# Redesigning a nanobody against an RNA methyltransferase

The target is an RNA methyltransferase from Actinomycetota, or possibly one domain of it: MAYDMQLASRVREIFADGPPVLERAMFGGLAFLVAGKIAVAASAQGGLLVRVGAARAEEIVRTTAARPMQMGERIVRGWVHVDAEHVSSRHQLAEWIDVGIDSATSG

The starting binder is a nanobody of 125 residues: QVQLVESGGGLVQPGGSLRLSCAASGFDFSRTKMNWVRQPPGKGLEWVSDILKFTGDKTYADSVEGRFTIIRDNDKKMVYLQMTSLKTEDTAVYYCARGRPPHEPPGDVGGLVYEGQGTQVTVSS

Here is the predicted structure of the unmutated complex.
Amino acid sequence: MAYDMQLASRVREIFADGPPVLERAMFGGLAFLVAGKIAVAASAQGGLLVRVGAARAEEIVRTTAARPMQMGERIVRGWVHVDAEHVSSRHQLAEWIDVGIDSATSG
Amino acid sequence: QVQLVESGGGLVQPGGSLRLSCAASGFDFSRTKMNWVRQPPGKGLEWVSDILKFTGDKTYADSVEGRFTIIRDNDKKMVYLQMTSLKTEDTAVYYCARGRPPHEPPGDVGGLVYEGQGTQVTVSS
Repeated sequence: MAYDMQLASRVREIFADGPPVLERAMFGGLAFLVAGKIAVAASAQGGLLVRVGAARAEEIVRTTAARPMQMGERIVRGWVHVDAEHVSSRHQLAEWIDVGIDSATSG
Repeated sequence: QVQLVESGGGLVQPGGSLRLSCAASGFDFSRTKMNWVRQPPGKGLEWVSDILKFTGDKTYADSVEGRFTIIRDNDKKMVYLQMTSLKTEDTAVYYCARGRPPHEPPGDVGGLVYEGQGTQVTVSS
């Protein structure tokens, strides 16, 4: 499993106080699923992959440090990539996880 | 008919404590980031604190960190602000506020929504 193990541990710690979560190897990294949907993942390339939904993705990329998630040359609609430096504090990471959970549990 | 009803304000001496309450109704409280903001006399609104909706993580303005604690109770649809070591510069009308759907970007306070009349906190000797 080739993902950021330290980031994954930090995500796991935040989920300890949050909703029930399952972990699965996906996206070449470690995915965290809430209510059967991936909310976030620790990327193999470092940083956090966050489910935001297609409707919110453009605004999030425009107003935050997040960038569109790419797999090769392809943009993955509804997902953003947040580099590790932008989730370095606990609160920064918790806010992005909250966004992912919101997206995964919205209908 | 969203309602946010603040209470618990009052007159207190420097170094004192107060606990503010906010009763919320008319929206999905458990899926909403909640905030405290304040308006000092003759000034604009200042963000004080927030608490996340799913993870419950808390953030504070530098001026109040270590002295104020935000608390949420999803079952009662209540938000509290426990204030200690109060200073004269904490004098303000305090409002609770909710994040603006559909976008609640991390760290952005520009989309806050408040509907209550606030509760007055006066810190004076």

Numbering runs sequentially along each chain and follows no antibody scheme. The structures and effects described here are all computed predictions, untested by experiment.

## The site

The site is mostly helical and strongly acidic. One target helix presents Glu95, Asp98 and Asp102, along with Arg90, His91 and the nonpolar Ala94 and Ile101. Target Ile14 flanks this helix, as does a stretch bearing Arg56, Glu59 and Ile60. The binder approaches with Arg31 of its first antigen-binding loop, residues 52 to 59 around the second, and part of the third.

Each variant is made from the best design so far, the incumbent, and compared with it.

## Leu52 to Trp, Phe54 to Asp, Pro106 to Asn

Binder Leu52 rests against target His91, Ala94, Glu95 and Asp98, and Phe54 against target Asp98, Ile101 and Asp102. Pro106 only grazes target Thr64 and Glu95. Computed against the starting design, these replacements are strongly negative for binding.

No reliable binding pose emerges. Tryptophan may crowd the helix and aspartate may repel its acids, but their effects cannot be separated.

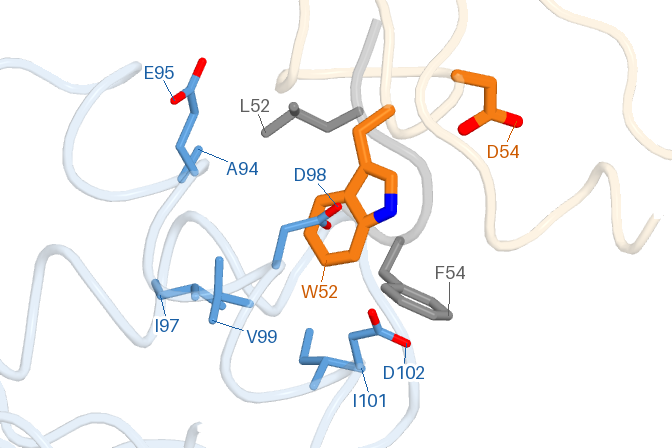
Phe54 to Asp and Leu52 to Trp are laid onto the earlier pose, with old side chains gray, new ones orange, and target residues, including Ala94, Asp98 and Asp102, blue. Each close-up shows one of several predicted models, with close polar atoms joined by dashes; the text goes by what most predictions agree on, which may be fewer bonds.

## Leu52 to Arg, Phe54 to Leu, Thr55 to Ser

Besides Leu52 and Phe54, this variant changes binder Thr55, which touches target Ile14 and hydrogen-bonds to target Asp98 through backbone and side chain. The mutant is expected to bind far less avidly than the incumbent.

Its placement on the target is uncertain. Added positive charge apparently does not suffice, even at an acidic site.

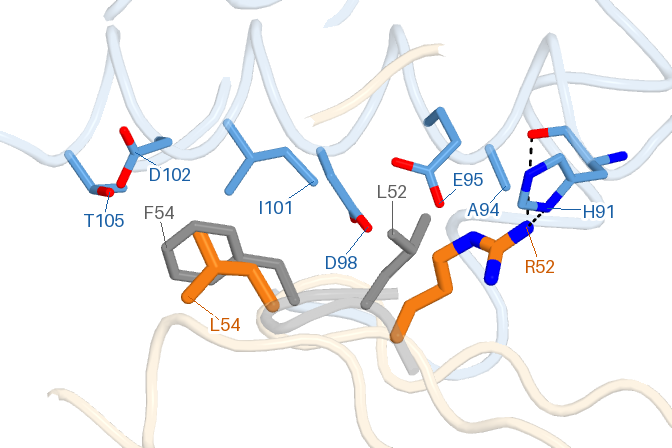
Phe54 to Leu and Leu52 to Arg appear beside target Glu95, Asp98 and Ile101.

## His103 to Ile

Binder His103, in the third loop, leans on target Glu59. If it becomes isoleucine, binding is predicted to go up, and this variant becomes the incumbent.

Ile103 has no persistent target contact in this model, so the contacts do not explain the gain.

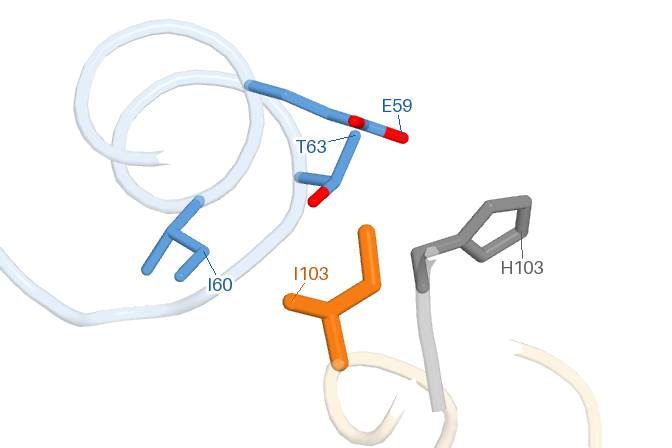
His103 to Ile is shown near target Glu59, Ile60 and Thr63, with the old binder laid onto the new pose.

## Asp57 to Phe

Binder Asp57 forms a salt bridge with target Arg90, hydrogen-bonds to target His91 and touches target Ala94. As modelled, the phenylalanine variant engages the target about as strongly as the incumbent, which stays.

The ring lies against target Ile14, Arg90 and Ala94, while binder Leu52 loses touch with target His91. Nonpolar contact may roughly repay the lost polar bonds.

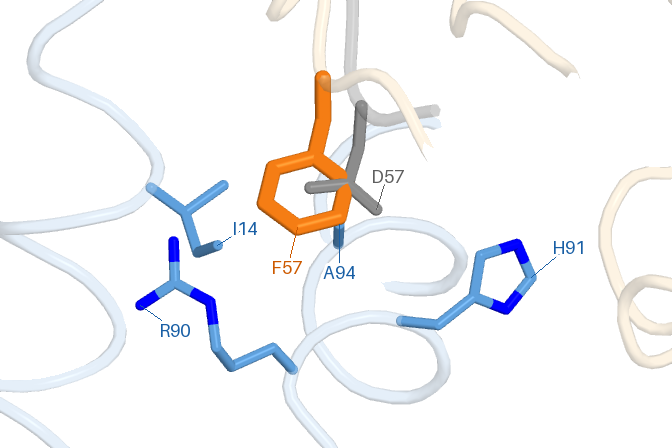
Asp57 to Phe is shown with target Ile14, Arg90, His91 and Ala94.

## Pro101 to Arg

Binder Pro101 has no lasting contact with the target. Its replacement by arginine computes as positive for binding and is carried forward.

Arg101 only brushes target Glu59. Binder Ile103 now meets target Thr64, while binder Leu52, Asp57 and Pro106 lose contacts with target His91. General charge attraction or a loop freed from proline's constraint could account for the gain.

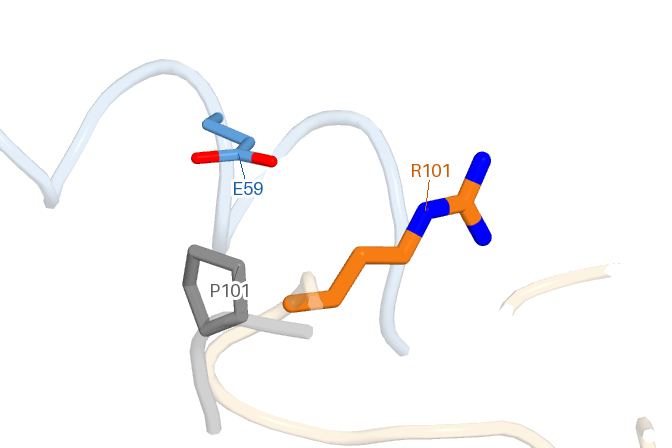
Pro101 to Arg is shown with target Glu59.

## Thr55 to Arg

Binder Thr55 sits against target Ile14 and offers its hydroxyl and backbone to target Asp98. The arginine mutant is expected to bind far less avidly than the incumbent.

Arg55 reaches target Ile14 and Gly18, hydrogen-bonding to the former's backbone, but gives up the bonds to Asp98. Binder Lys53 also loses its salt bridge to that aspartate. These losses probably outweigh the new contacts.

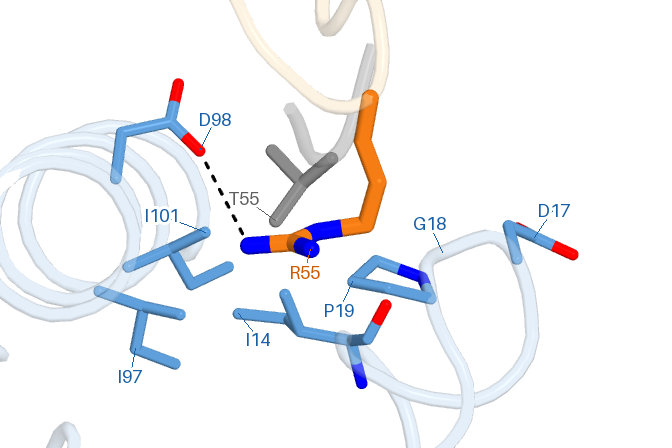
Thr55 to Arg is shown among target Ile14, Gly18 and Asp98.

## Phe54 to Ile

Binder Phe54 covers target Asp98, Ile101 and Asp102, with its backbone hydrogen-bonded to Asp98. If isoleucine takes its place, predicted binding goes down.

Ile54 keeps the same partners, so these alone do not explain the loss. A side chain that branches next to the backbone may cover this surface less well than a ring.

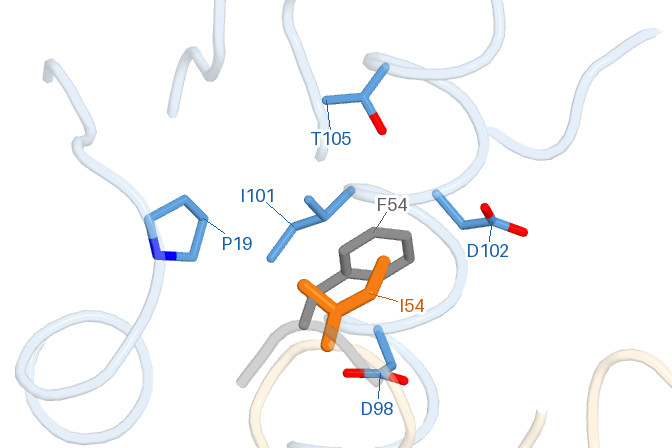
Phe54 to Ile appears beside target Asp98, Ile101 and Asp102.

## Arg31 to Val, Phe54 to Ile

The same isoleucine replacement now accompanies one at binder Arg31, which forms a salt bridge with target Asp102 and hydrogen-bonds to its backbone and to target Thr105 and Ser106. The modelled variant engages the target far less strongly than the incumbent.

Val31 scarcely reaches Asp102. Since Ile54 alone costs less, losing the arginine's polar network probably adds to the damage.

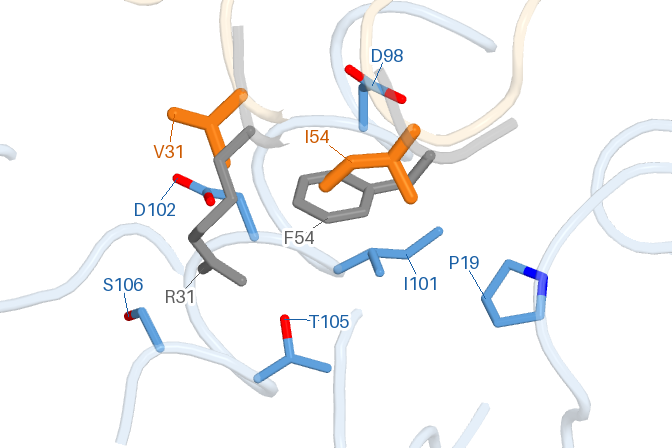
Phe54 to Ile and Arg31 to Val are shown with target Ile101, Asp102, Thr105 and Ser106.

## Phe54 to Leu, Thr59 to Asn

Binder Phe54 lies over target Ile101 and the adjacent aspartates, while binder Thr59 touches and hydrogen-bonds to target His91. Computed against the incumbent, this pair of replacements is negative for binding.

Leu54 retains the ring's partners, and Asn59 touches His91 without the hydrogen bond. Either the altered shape or the missing bond could be responsible.

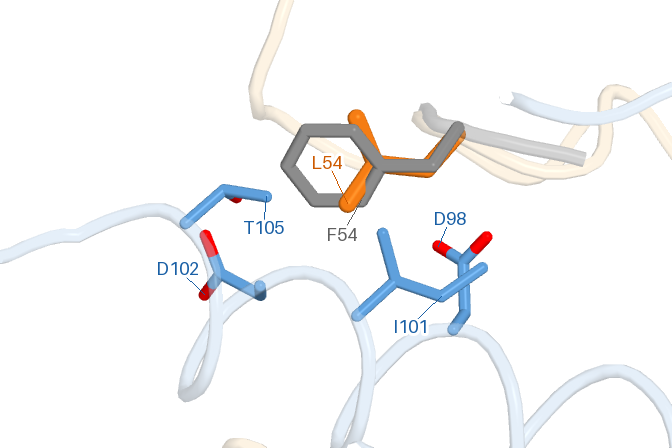
Phe54 to Leu is shown with target Asp98, Ile101 and Asp102.

## Leu52 to His

In the incumbent, Leu52 nestles against target Ala94, Glu95 and Asp98. The histidine mutant is predicted to bind far less avidly.

The complex no longer has a dependable pose. This single replacement suggests that a rigid, polar ring fits poorly where leucine meets the alanine and the carbon stems of the acids.

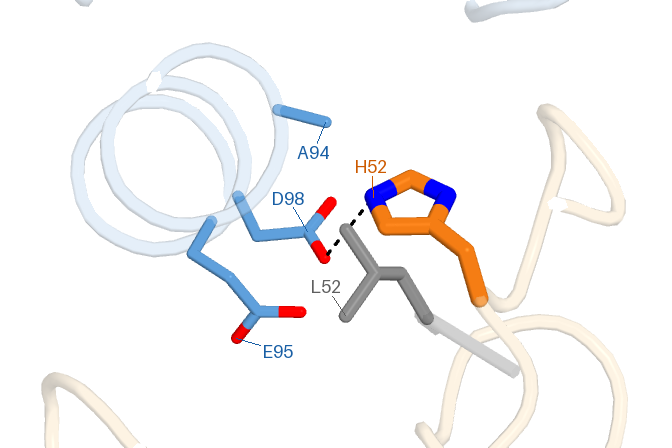
Leu52 to His appears beside target Ala94, Glu95 and Asp98.

## Phe54 to Ile, Pro102 to Tyr

Binder Phe54 lies on the acidic helix, and binder Pro102 touches target Arg56 and Ile60. If both replacements are applied, predicted binding falls steeply.

The binder cannot be placed with confidence. Ile54 alone preserves the pose, so the bulky tyrosine probably adds a clash or reshapes the third loop.

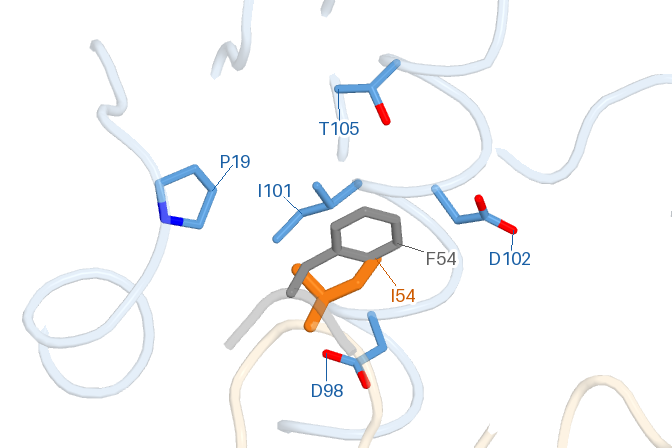
Phe54 to Ile is shown near target Pro19, Asp98, Ile101 and Asp102.

## Phe54 to Met

Here methionine replaces the binder ring that covers target Asp98, Ile101 and Asp102. As modelled, the variant engages the target about as strongly as the incumbent, which keeps Phe54.

Met54 preserves those contacts. Aromaticity seems unnecessary, and a flexible, unbranched chain may follow this surface better than isoleucine does.

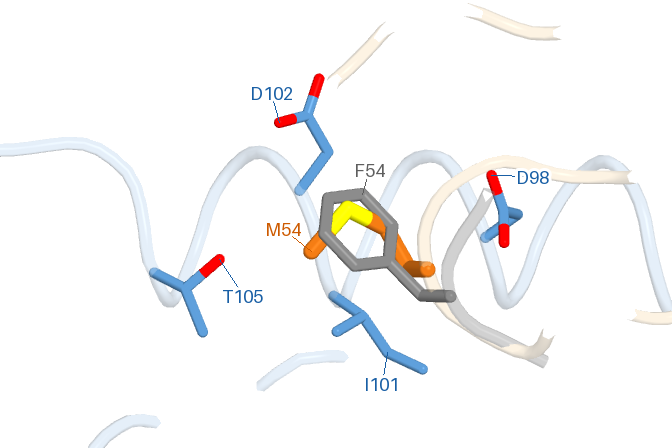
Phe54 to Met is shown with target Asp98, Ile101 and Asp102.

## Leu52 to Ala, Thr59 to Ile, Pro102 to Ala

Binder Leu52 touches target Ala94, Glu95 and Asp98, Thr59 bonds to target His91, and Pro102 meets target Arg56 and Ile60. Together, the replacements compute as negative for binding.

Ala52 only skims Asp98, Ile59 touches His91 without a hydrogen bond, and Ala102 keeps just Ile60. Binder Lys53 switches its salt bridge from target Asp98 to Asp102. Several losses may be adding up.

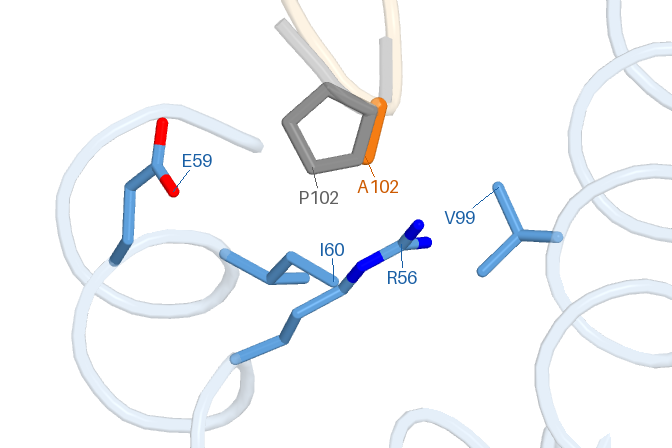
Pro102 to Ala is shown among target Arg56, Glu59, Ile60 and Val99.

## Leu52 to Arg, Glu104 to Asp

Binder Leu52 sits against target Ala94 and the nearby acids, while Glu104 grazes target Glu95. The double mutant is expected to bind far less avidly than the incumbent.

Arg52 gains a salt bridge to target Glu95 and a hydrogen bond to target His91, and Asp104 remains peripheral. However, target Asp98 loses its salt bridge with binder Lys53 and a hydrogen bond from binder Thr55. The new bonds may come at the expense of more valuable ones.

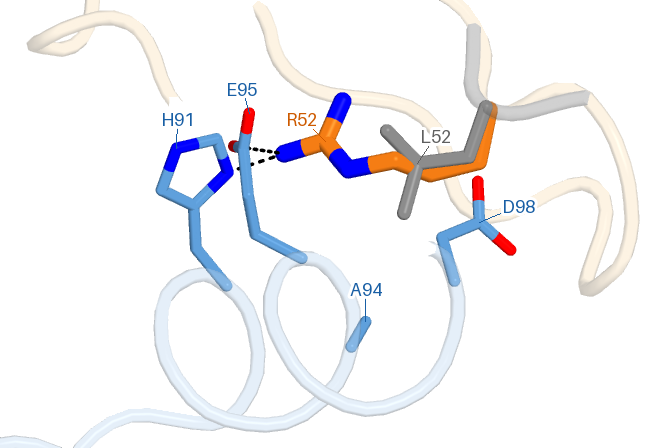
Leu52 to Arg appears beside target His91, Ala94, Glu95 and Asp98.

## Lys53 to Pro, Asp57 to Trp

Binder Lys53 holds target Asp98 by a salt bridge and a backbone hydrogen bond, and touches target Asp102. Binder Asp57 pairs with target Arg90 and touches target Ala94. If both are replaced, predicted binding goes up, giving a new incumbent.

Pro53 rests on Asp98, Trp57 spreads over target Ile14, Arg90 and Ala94, and binder Pro106 regains target His91. A stiffer loop and broader nonpolar contact may outweigh the salt bridges, though neither replacement is tried alone.

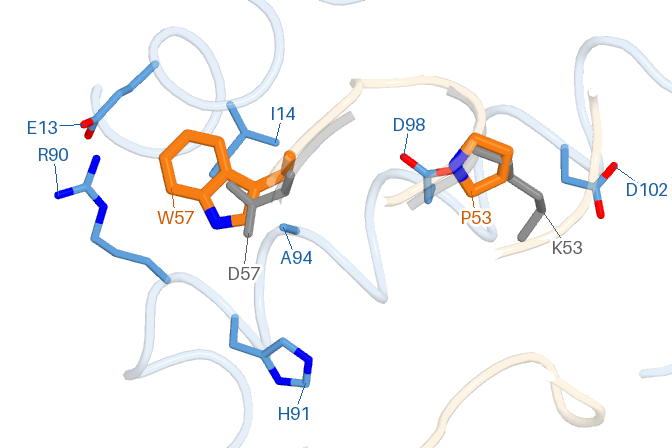
Asp57 to Trp and Lys53 to Pro are shown with target Ile14, Arg90, Ala94 and Asp98.

## Phe54 to His, Trp57 to Val, Ile103 to Val

Binder Phe54 covers target Asp98, Ile101 and Asp102, and Trp57 covers target Ile14, Arg90 and Ala94. Binder Ile103 by now touches target Thr64, Glu95, Trp96 and Val99. The modelled variant engages the target more strongly than the incumbent and succeeds it.

His54 keeps the old ring's contacts and adds a hydrogen bond to Asp102. Val57 lets go of Arg90, and Val103 of Val99, while binder Arg31 retains only its salt bridge. The histidine's bond is a plausible contributor, but the gain belongs to the combination.

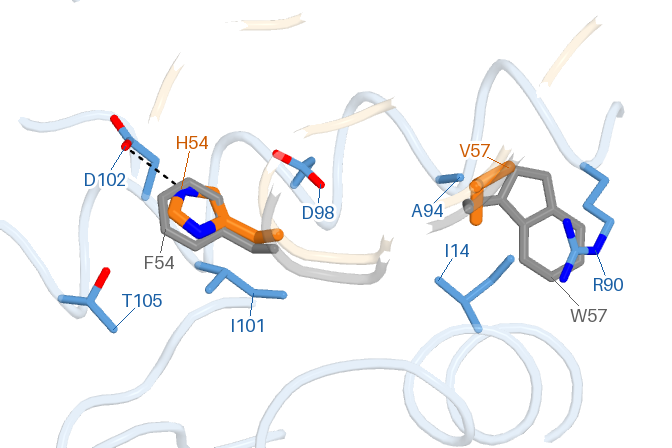
Phe54 to His and Trp57 to Val are shown with target Ile14, Ala94, Asp98 and Asp102.

## Leu52 to Arg, Thr55 to Ser, Pro102 to Glu

Binder Leu52 lies on the acidic helix, Thr55 fits between target Ile14 and Asp98, and Pro102 now touches target Glu59 and Ile60. Computed against the incumbent, these replacements are strongly negative for binding.

Arg52 pairs with target Glu95, and Glu102 with target Arg56, but Glu102 also approaches the like-charged Glu59. Ser55 keeps threonine's hydrogen bonds without its close packing, and binder Pro53 leaves Asp98. Poorer fit and repulsion may both contribute.

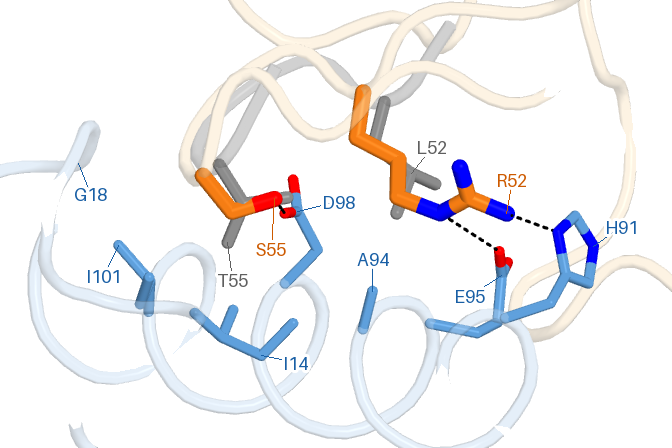
Thr55 to Ser and Leu52 to Arg appear beside target Ile14, Glu95 and Asp98.

## Arg31 to His

Binder Arg31 forms a salt bridge with target Asp102. The histidine mutant is predicted to bind less avidly than the incumbent.

His31 touches and hydrogen-bonds to Asp102, but a mostly neutral ring is probably a poor substitute for a full positive charge.

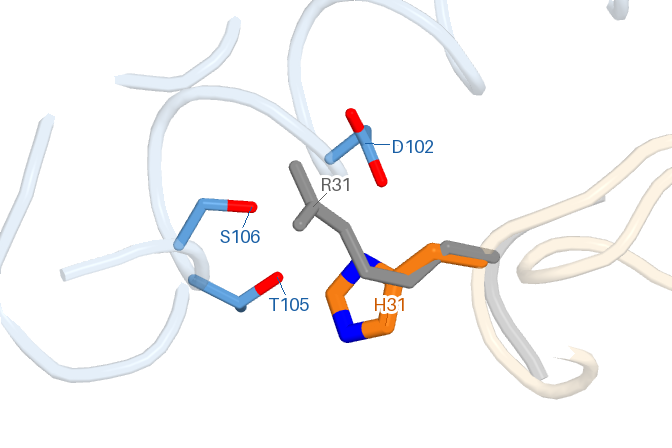
Arg31 to His is shown with target Asp102, Thr105 and Ser106.

## Pro53 to Ser, Thr55 to Leu

Binder Pro53 and Thr55 both lie against target Asp98, with Thr55 also hydrogen-bonding to it and touching target Ile14. If these replacements are applied, predicted binding goes down.

Ser53 hydrogen-bonds to Asp98, and Leu55 adds contacts with target Ala94, Ile97 and Ile101. Losing threonine's hydroxyl or proline's rigidity may cost more than these additions return.

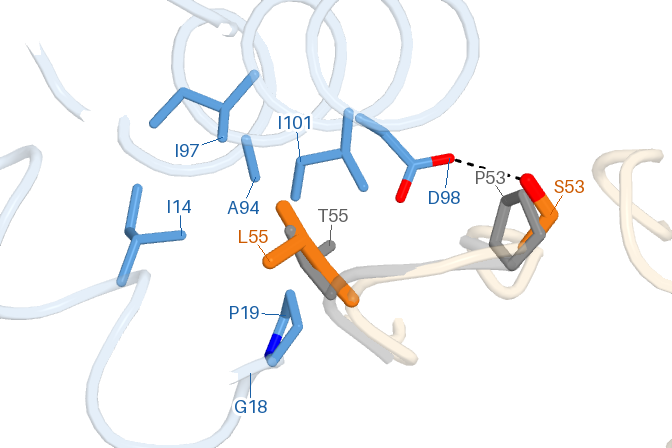
Thr55 to Leu and Pro53 to Ser are shown among target Ile14, Ile97, Asp98 and Ile101.

## The resulting design

The best design overall is predicted to bind far better than the start. It carries Lys53 to Pro, Phe54 to His, Asp57 to Val, Pro101 to Arg and His103 to Val.

Its sequence is: QVQLVESGGGLVQPGGSLRLSCAASGFDFSRTKMNWVRQPPGKGLEWVSDILPHTGVKTYADSVEGRFTIIRDNDKKMVYLQMTSLKTEDTAVYYCARGRRPVEPPGDVGGLVYEGQGTQVTVSS

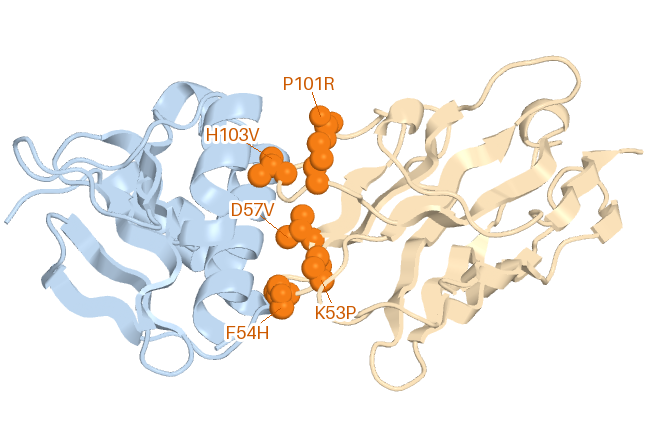
The whole complex shows the target in pale blue, the binder in pale orange, and side chains that differ from the start as orange spheres.

## What this target wants from a binder

The predictions favor a second loop fitted closely around target Asp98, with leucine at binder position 52 and threonine, with its hydroxyl and methyl, at 55. Every variant that changes either fares worse, although most carry other replacements too. Position 54 accepts phenylalanine or methionine, and histidine does well in combination. Proline at 53 and a nonpolar residue at 57 are likewise favored as parts of combinations.

Around this core, the predictions favor binder Arg31 opposite target Asp102 and, less certainly, binder Thr59 opposite target His91. In the third loop they favor arginine at 101, an aliphatic side chain at 103 and probably the original proline at 102.

They argue against histidine at binder position 52, isoleucine at 54, and arginine at 52 or 55. Although the site is acidic, added positive charge appears useful at its edge and costly where it disturbs the fit around target Asp98.